Client: An arginine, charged at its tip but oily along its stem, lies beside two tyrosines on the helical face of my target, a Fido domain-containing protein from a Flavobacteriales bacterium. What suits such a surface?

The target is: MIGLEEALGIHREVVSATGGSQGVRDMGGLEAALARPYATFGGEDLYPDAIGKAAAILESIVKNHPFVDGNKRTGYLLMRLVLRTYDMDVRERDDAEYDLVIQVATGQLDADGVRSWLEPRVKPVPSR

My starting minibinder, 64 residues long, is: DYIEFRFNLDIFIFSYRFRGRKFKSKKQKKKFKKKLKKFKKKVIEEGFDKETLKEIENVLEELN

Folding the sequences together gives this model.
């Protein structure tokens, strides 16, 4: 599970790297987004696998805008961090990453669309 | 460890690409360049792979 301090650290580094305003606009919304991948209903995981969990967090951060700035960049990196906790990551390092995040932000893709984008691109990596 | 190092480096490189290789200010660009030089030094000290070193060098050259 991705902790609040890990998410805040990633956001701090994103803003520090290329600029933007620091700060959390909606702490409750951030906590809810971090919890969503691990949500259950009737004792069953709503997102039982790594890719579904990663898709959920990207969608929640990008659409809920819990940070003052850097939500798109941070959301994508948090998605990758979820995958890393399952010894996976996205292999592609190109414009497809930018296009994914924009499509989520504009409502063209939901969590299911992100899953479809991830499935051919996610590969095993060594544990942290 | 290389895995943690790689993810931290990716935060910087992805952010740079996502922003269209642009910065909010000259001060921000200098800070970014300084941090990338620290990543480069770490790659050399730890003996990480040549591809990672080249990636950092390419970004540094773009900033000149």

Consultant: That is the target's Arg73, and the binder's first helix lies against it. Every structure and outcome here is computed, so effects on binding are plausible estimates rather than measurements. We compare each mutant with the template, the best design so far.

Client: What does F14D/F18Y/R19S/F32I do to the binder?

Consultant: It ranks far worse, with no reliable placement on the target. The binder's Phe14 lies against the target's Arg73, Tyr76 and Leu77, and its Phe18 against Lys72, Arg73, Tyr98 and Val101. Aspartate probably suits that oily patch poorly, though any of the edits could contribute.

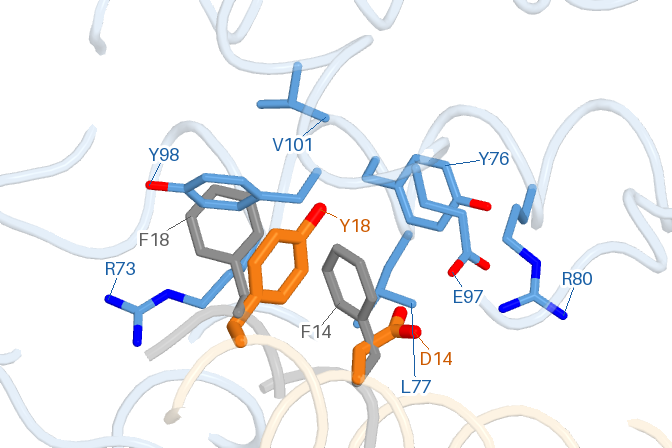
F18Y and F14D near the target's Arg73, Tyr76 and Tyr98, with old side chains gray, new ones orange and target residues blue. Only one of the repeated predictions is pictured each time, with dashes for its possible hydrogen bonds; the text follows the consensus of the predictions, so the two can differ.

Client: And I3L/R19K?

Consultant: Predicted affinity rises, and this becomes the template. Position 3 trades contact with the target's Arg128 for a backbone hydrogen bond to Arg84. Lys19 still places a positive charge near the target's Arg73, and the binder's Asp10 loses its salt bridge to Arg93. Neither edit can take sole credit.

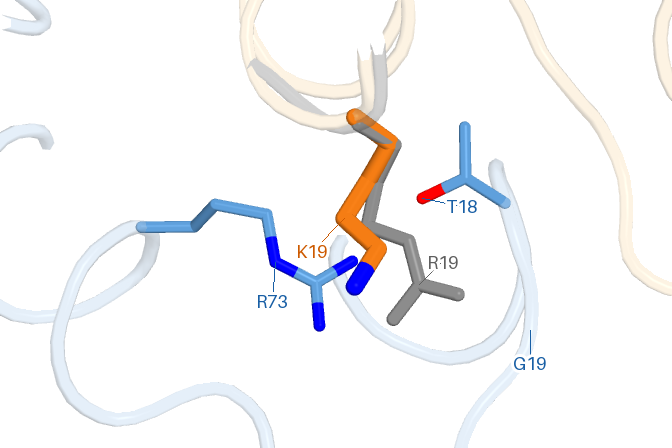
R19K beside the target's Thr18 and Arg73.

Client: How about D1E/L3F/D10P/F23W?

Consultant: That mutant ranks far lower, and its position is uncertain. Proline removes Asp10's salt bridge to the target's Arg80 and probably distorts the first helix. The bulkier rings at 3 and 23 may also fit badly.

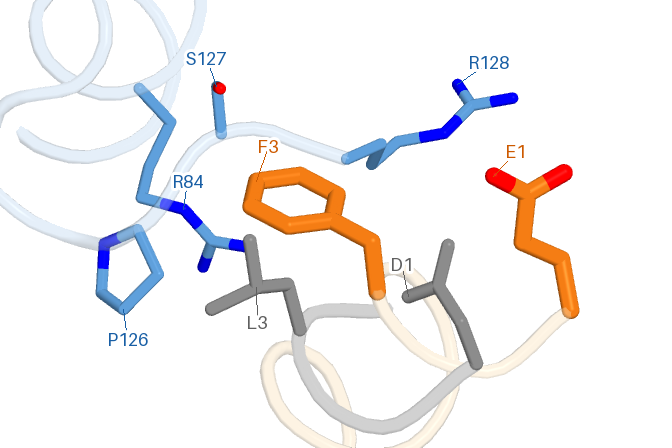
L3F and D1E overlaid on the template's pose, near the target's Arg84 and Arg128.

Client: What happens with S15T/R21L?

Consultant: Predicted affinity falls sharply, with no dependable docking. The binder's Ser15 grazes the target's Val14, Ala17, Thr18 and Arg73, where a branched side chain may be crowded. Leucine at loop position 21 cannot keep arginine's salt bridge to the target's Asp94.

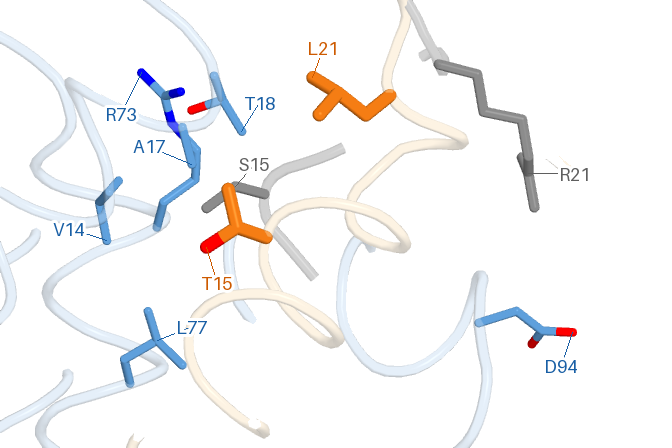
S15T and R21L with the target's Val14, Thr18, Arg73 and Asp94.

Client: And F12Y alone?

Consultant: It ranks higher and is carried forward. The ring keeps its contact with the target's Ala17 and now also touches and hydrogen-bonds to Glu13. The added hydroxyl apparently finds a polar partner without sacrificing packing. The binder's Asp10 also regains its bridge to Arg93.

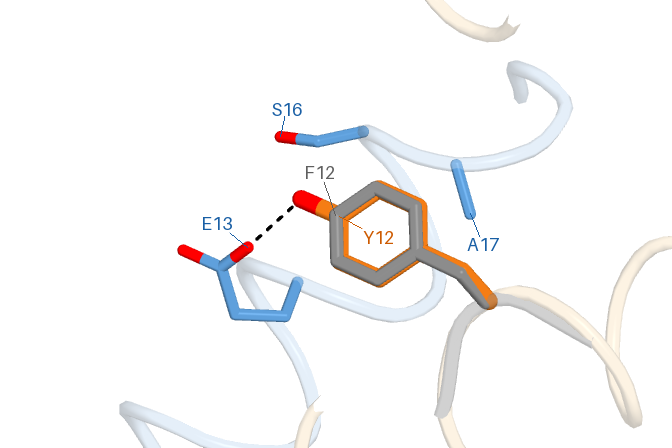
F12Y beside the target's Glu13 and Ala17.

Client: What about L3S/E4M/S15N/F48Y?

Consultant: This ranks much worse. Ser3 only brushes the target's Arg84, losing leucine's packing and the backbone hydrogen bond. Asn15 reaches the target's Thr18, but the binder's Phe23 loses contact there, perhaps displaced. Positions 4 and 48 have no lasting target contact before or after.

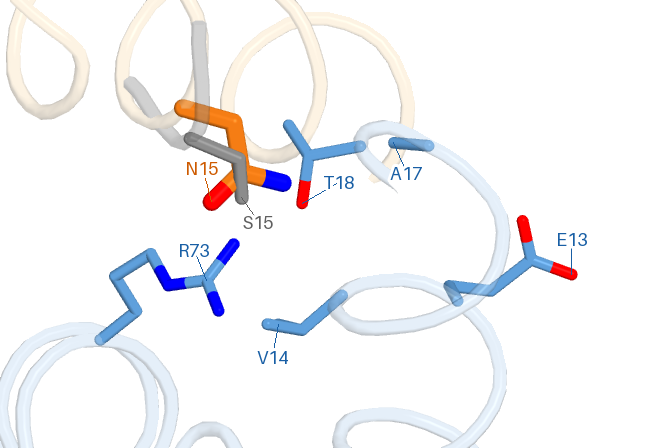
S15N near the target's Val14, Ala17 and Thr18.

Client: Does N8L change anything?

Consultant: The ranking holds about level, so the template stays. Leucine reaches the target's Glu13, where asparagine had no stable contact, but an added contact need not bring a predicted gain.

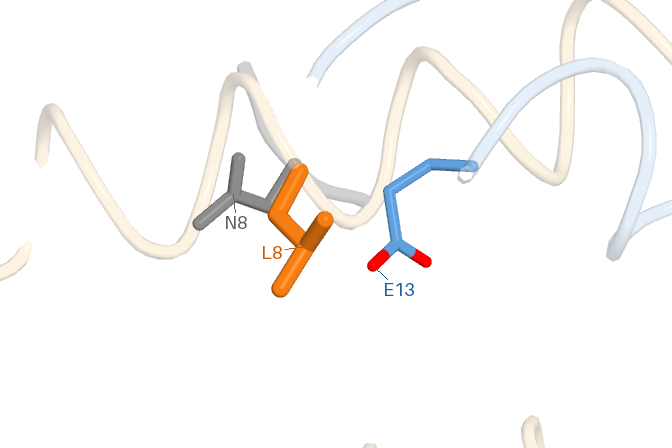
N8L beside the target's Glu13.

Client: And F23Q?

Consultant: Predicted affinity falls steeply, and the binder has no convincing placement. Phe23, in a binder loop, rests against the target's Thr18. A flexible, polar glutamine presumably cannot replace that ring, which may also brace the loop.

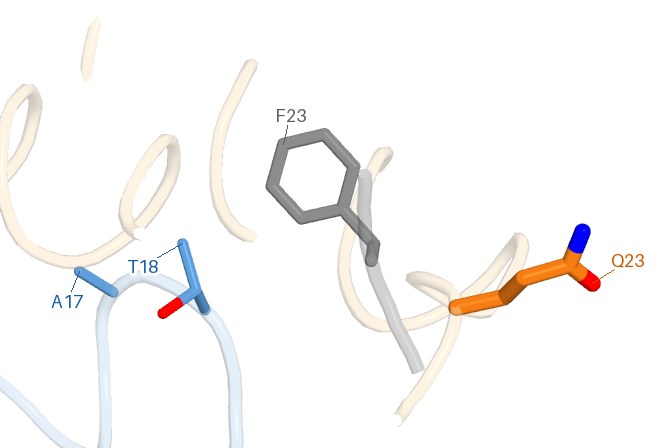
F23Q overlaid on the template's pose, near the target's Ala17 and Thr18.

Client: How does F14L/Y16T/F18Y/F32W fare?

Consultant: Far lower in the ranking, without a trustworthy pose. Leucine offers less surface to the target's Tyr76 and Leu77, Tyr18 brings a hydroxyl toward an oily patch, and Trp32 adds bulk near the target's Ala17. Their effects cannot be separated from each other or from Y16T.

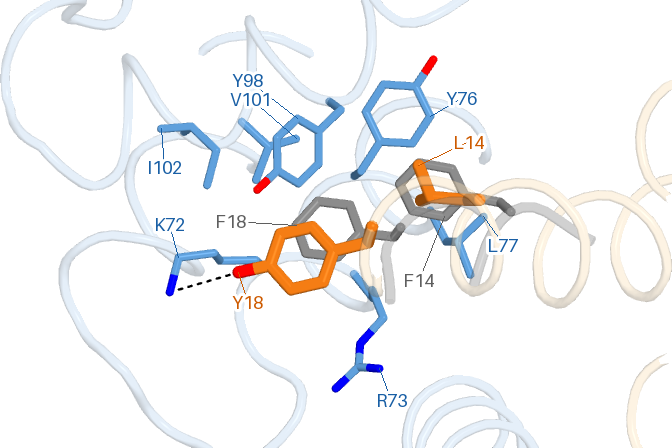
F18Y and F14L among the target's Arg73, Tyr76, Leu77 and Tyr98.

Client: What about just F14Y/F18Y?

Consultant: It ranks far worse. Tyr14 keeps phenylalanine's contacts, but Tyr18 loses the target's Val101. The binder's Lys19 and Phe23 also slip off the target's Arg73 and Thr18, respectively. Unlike position 12, these sites may offer a hydroxyl no good partner, though either edit could be responsible.

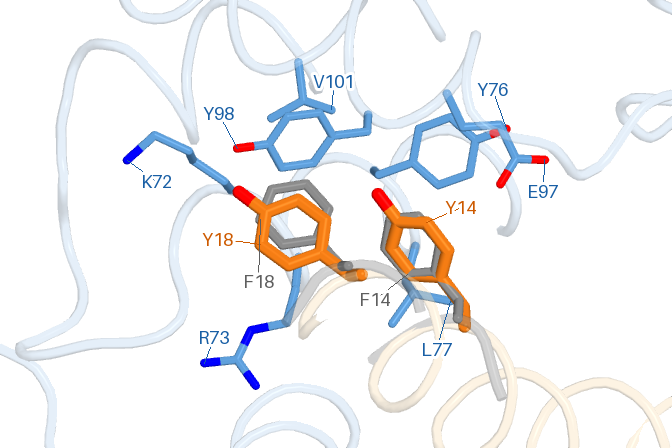
F14Y and F18Y with the target's Arg73, Tyr76, Tyr98 and Val101.

Client: And R6K/N8L/Q28I/N58D?

Consultant: Predicted affinity rises, giving a new template. Ile28, in the second helix, gives up glutamine's hydrogen bonds to the backbone of the target's Ser16 and Ala17 but stays against Thr18 and Gly19. The binder's Lys24 gains a backbone-to-backbone hydrogen bond with Thr18, suggesting a snugger fit. Leu8 touches Glu13 again, while Lys6 and Asp58 make no lasting target contact. Since N8L alone is neutral, the other edits probably contribute.

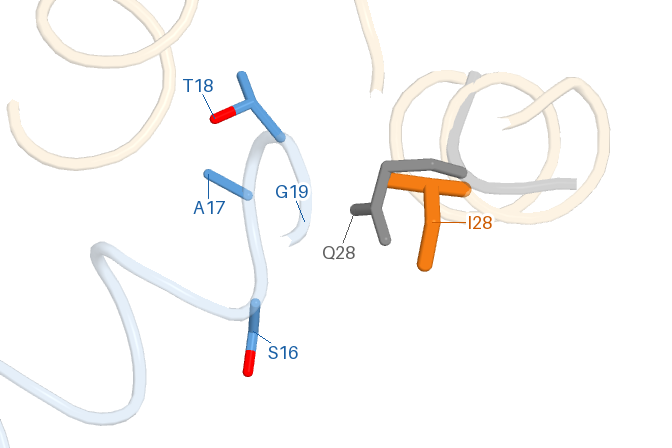
Q28I against the target's Ser16, Ala17, Thr18 and Gly19.

Client: What does D10G/F18Y/K22R/F23Y do?

Consultant: It ranks much lower, with no settled pose. Glycine removes Asp10's salt bridges to the target's Arg80 and Arg93 and may loosen the helix. The packing rings at 18 and 23 also gain hydroxyls, so the cause is unclear.

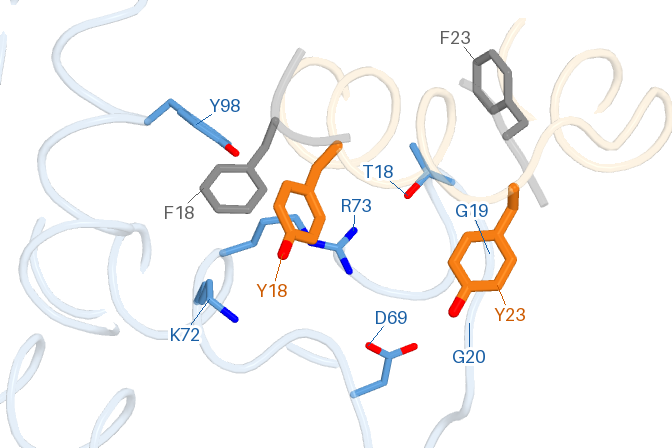
F18Y and F23Y overlaid on the template's pose, near the target's Thr18, Arg73 and Tyr98.

Client: And L8T/D10N?

Consultant: This mutant ranks worse. Thr8 loses contact with the target's Glu13. Asn10 resembles aspartate in shape but forms neither salt bridge and only skims Arg80. The missing charge is the likelier cause, given how little N8L matters alone.

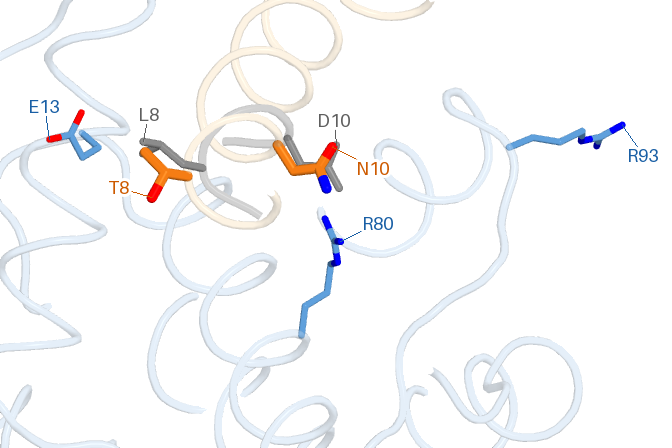
D10N and L8T with the target's Glu13, Arg80 and Arg93.

Client: How about F7I/F14Q?

Consultant: Predicted affinity falls a long way. Phe7 spans the target's Ile10, Leu77, Arg80, Leu81 and Arg84, whereas isoleucine keeps only Leu81. Gln14 gains hydrogen bonds to the target's Arg80 and Glu97 but loses Arg73. Those bonds apparently cannot repay the lost aromatic packing.

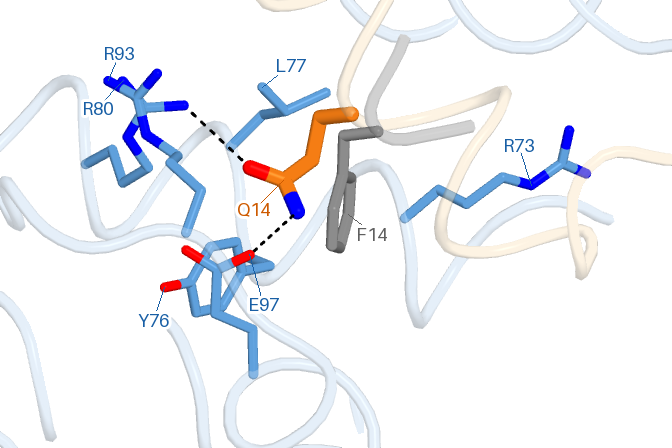
F14Q among the target's Arg73, Tyr76, Arg80 and Glu97.

Client: And E4K/L8A/Y16K/I28Q?

Consultant: It ranks far lower and finds no reliable placement. Ala8 shortens the side chain touching the target's Glu13, and the new lysines add positive charge opposite an arginine-rich surface. Earlier templates tolerate Gln28, and positions 4 and 16 have little target contact, so contacts alone explain this poorly.

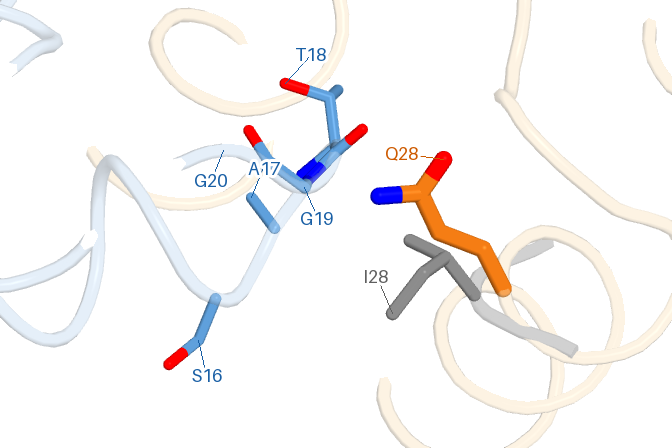
I28Q overlaid on the template's pose, near the target's Thr18 and Gly19.

Client: What about L3E/D10E/Y16I/I28M?

Consultant: The ranking is much worse, and the pose is doubtful. Glu10 keeps the negative charge, but its extra length may misalign it with the target's Arg80 and Arg93. Leu3 and Ile28 also give way to more flexible side chains, and position 16 loses its ring, so no single cause stands out.

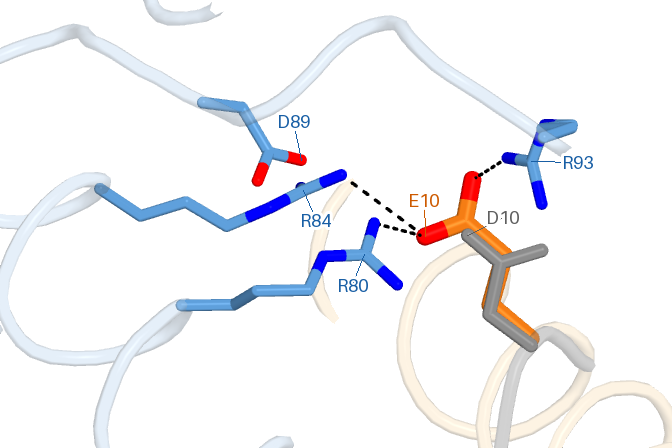
D10E near the target's Arg80 and Arg93.

Client: Which design comes out best?

Consultant: The template carrying I3L/R6K/N8L/F12Y/R19K/Q28I/N58D ranks far higher than the start, with a confidently predicted interface.

Its sequence is: DYLEFKFLLDIYIFSYRFKGRKFKSKKIKKKFKKKLKKFKKKVIEEGFDKETLKEIEDVLEELN

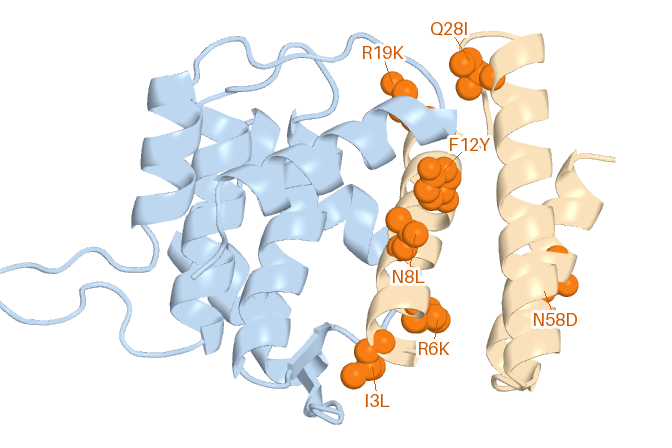
The final complex, with the target pale blue, the binder pale orange and side chains differing from the start as orange spheres.

Client: So what does this target want?

Consultant: The predictions favor a helix with phenylalanines at 7, 14 and 18 and isoleucine at 11, covering the target's hydrophobic side chains and arginine stems. They favor Asp10 facing the target's Arg80 and Arg93, and Tyr12 reaching Glu13. Beside the target's Thr18 they favor Phe23, the clearest single-edit dependence. Leu3, Lys19 and Ile28 belong to higher-ranking combinations but are never tested alone.

They disfavor glutamine at 23 and, on evidence from combined edits, replacing the central phenylalanines, even with tyrosine, changing Asp10 or enlarging Ser15. Polar groups seem to help where they meet a partner and leave the packing intact.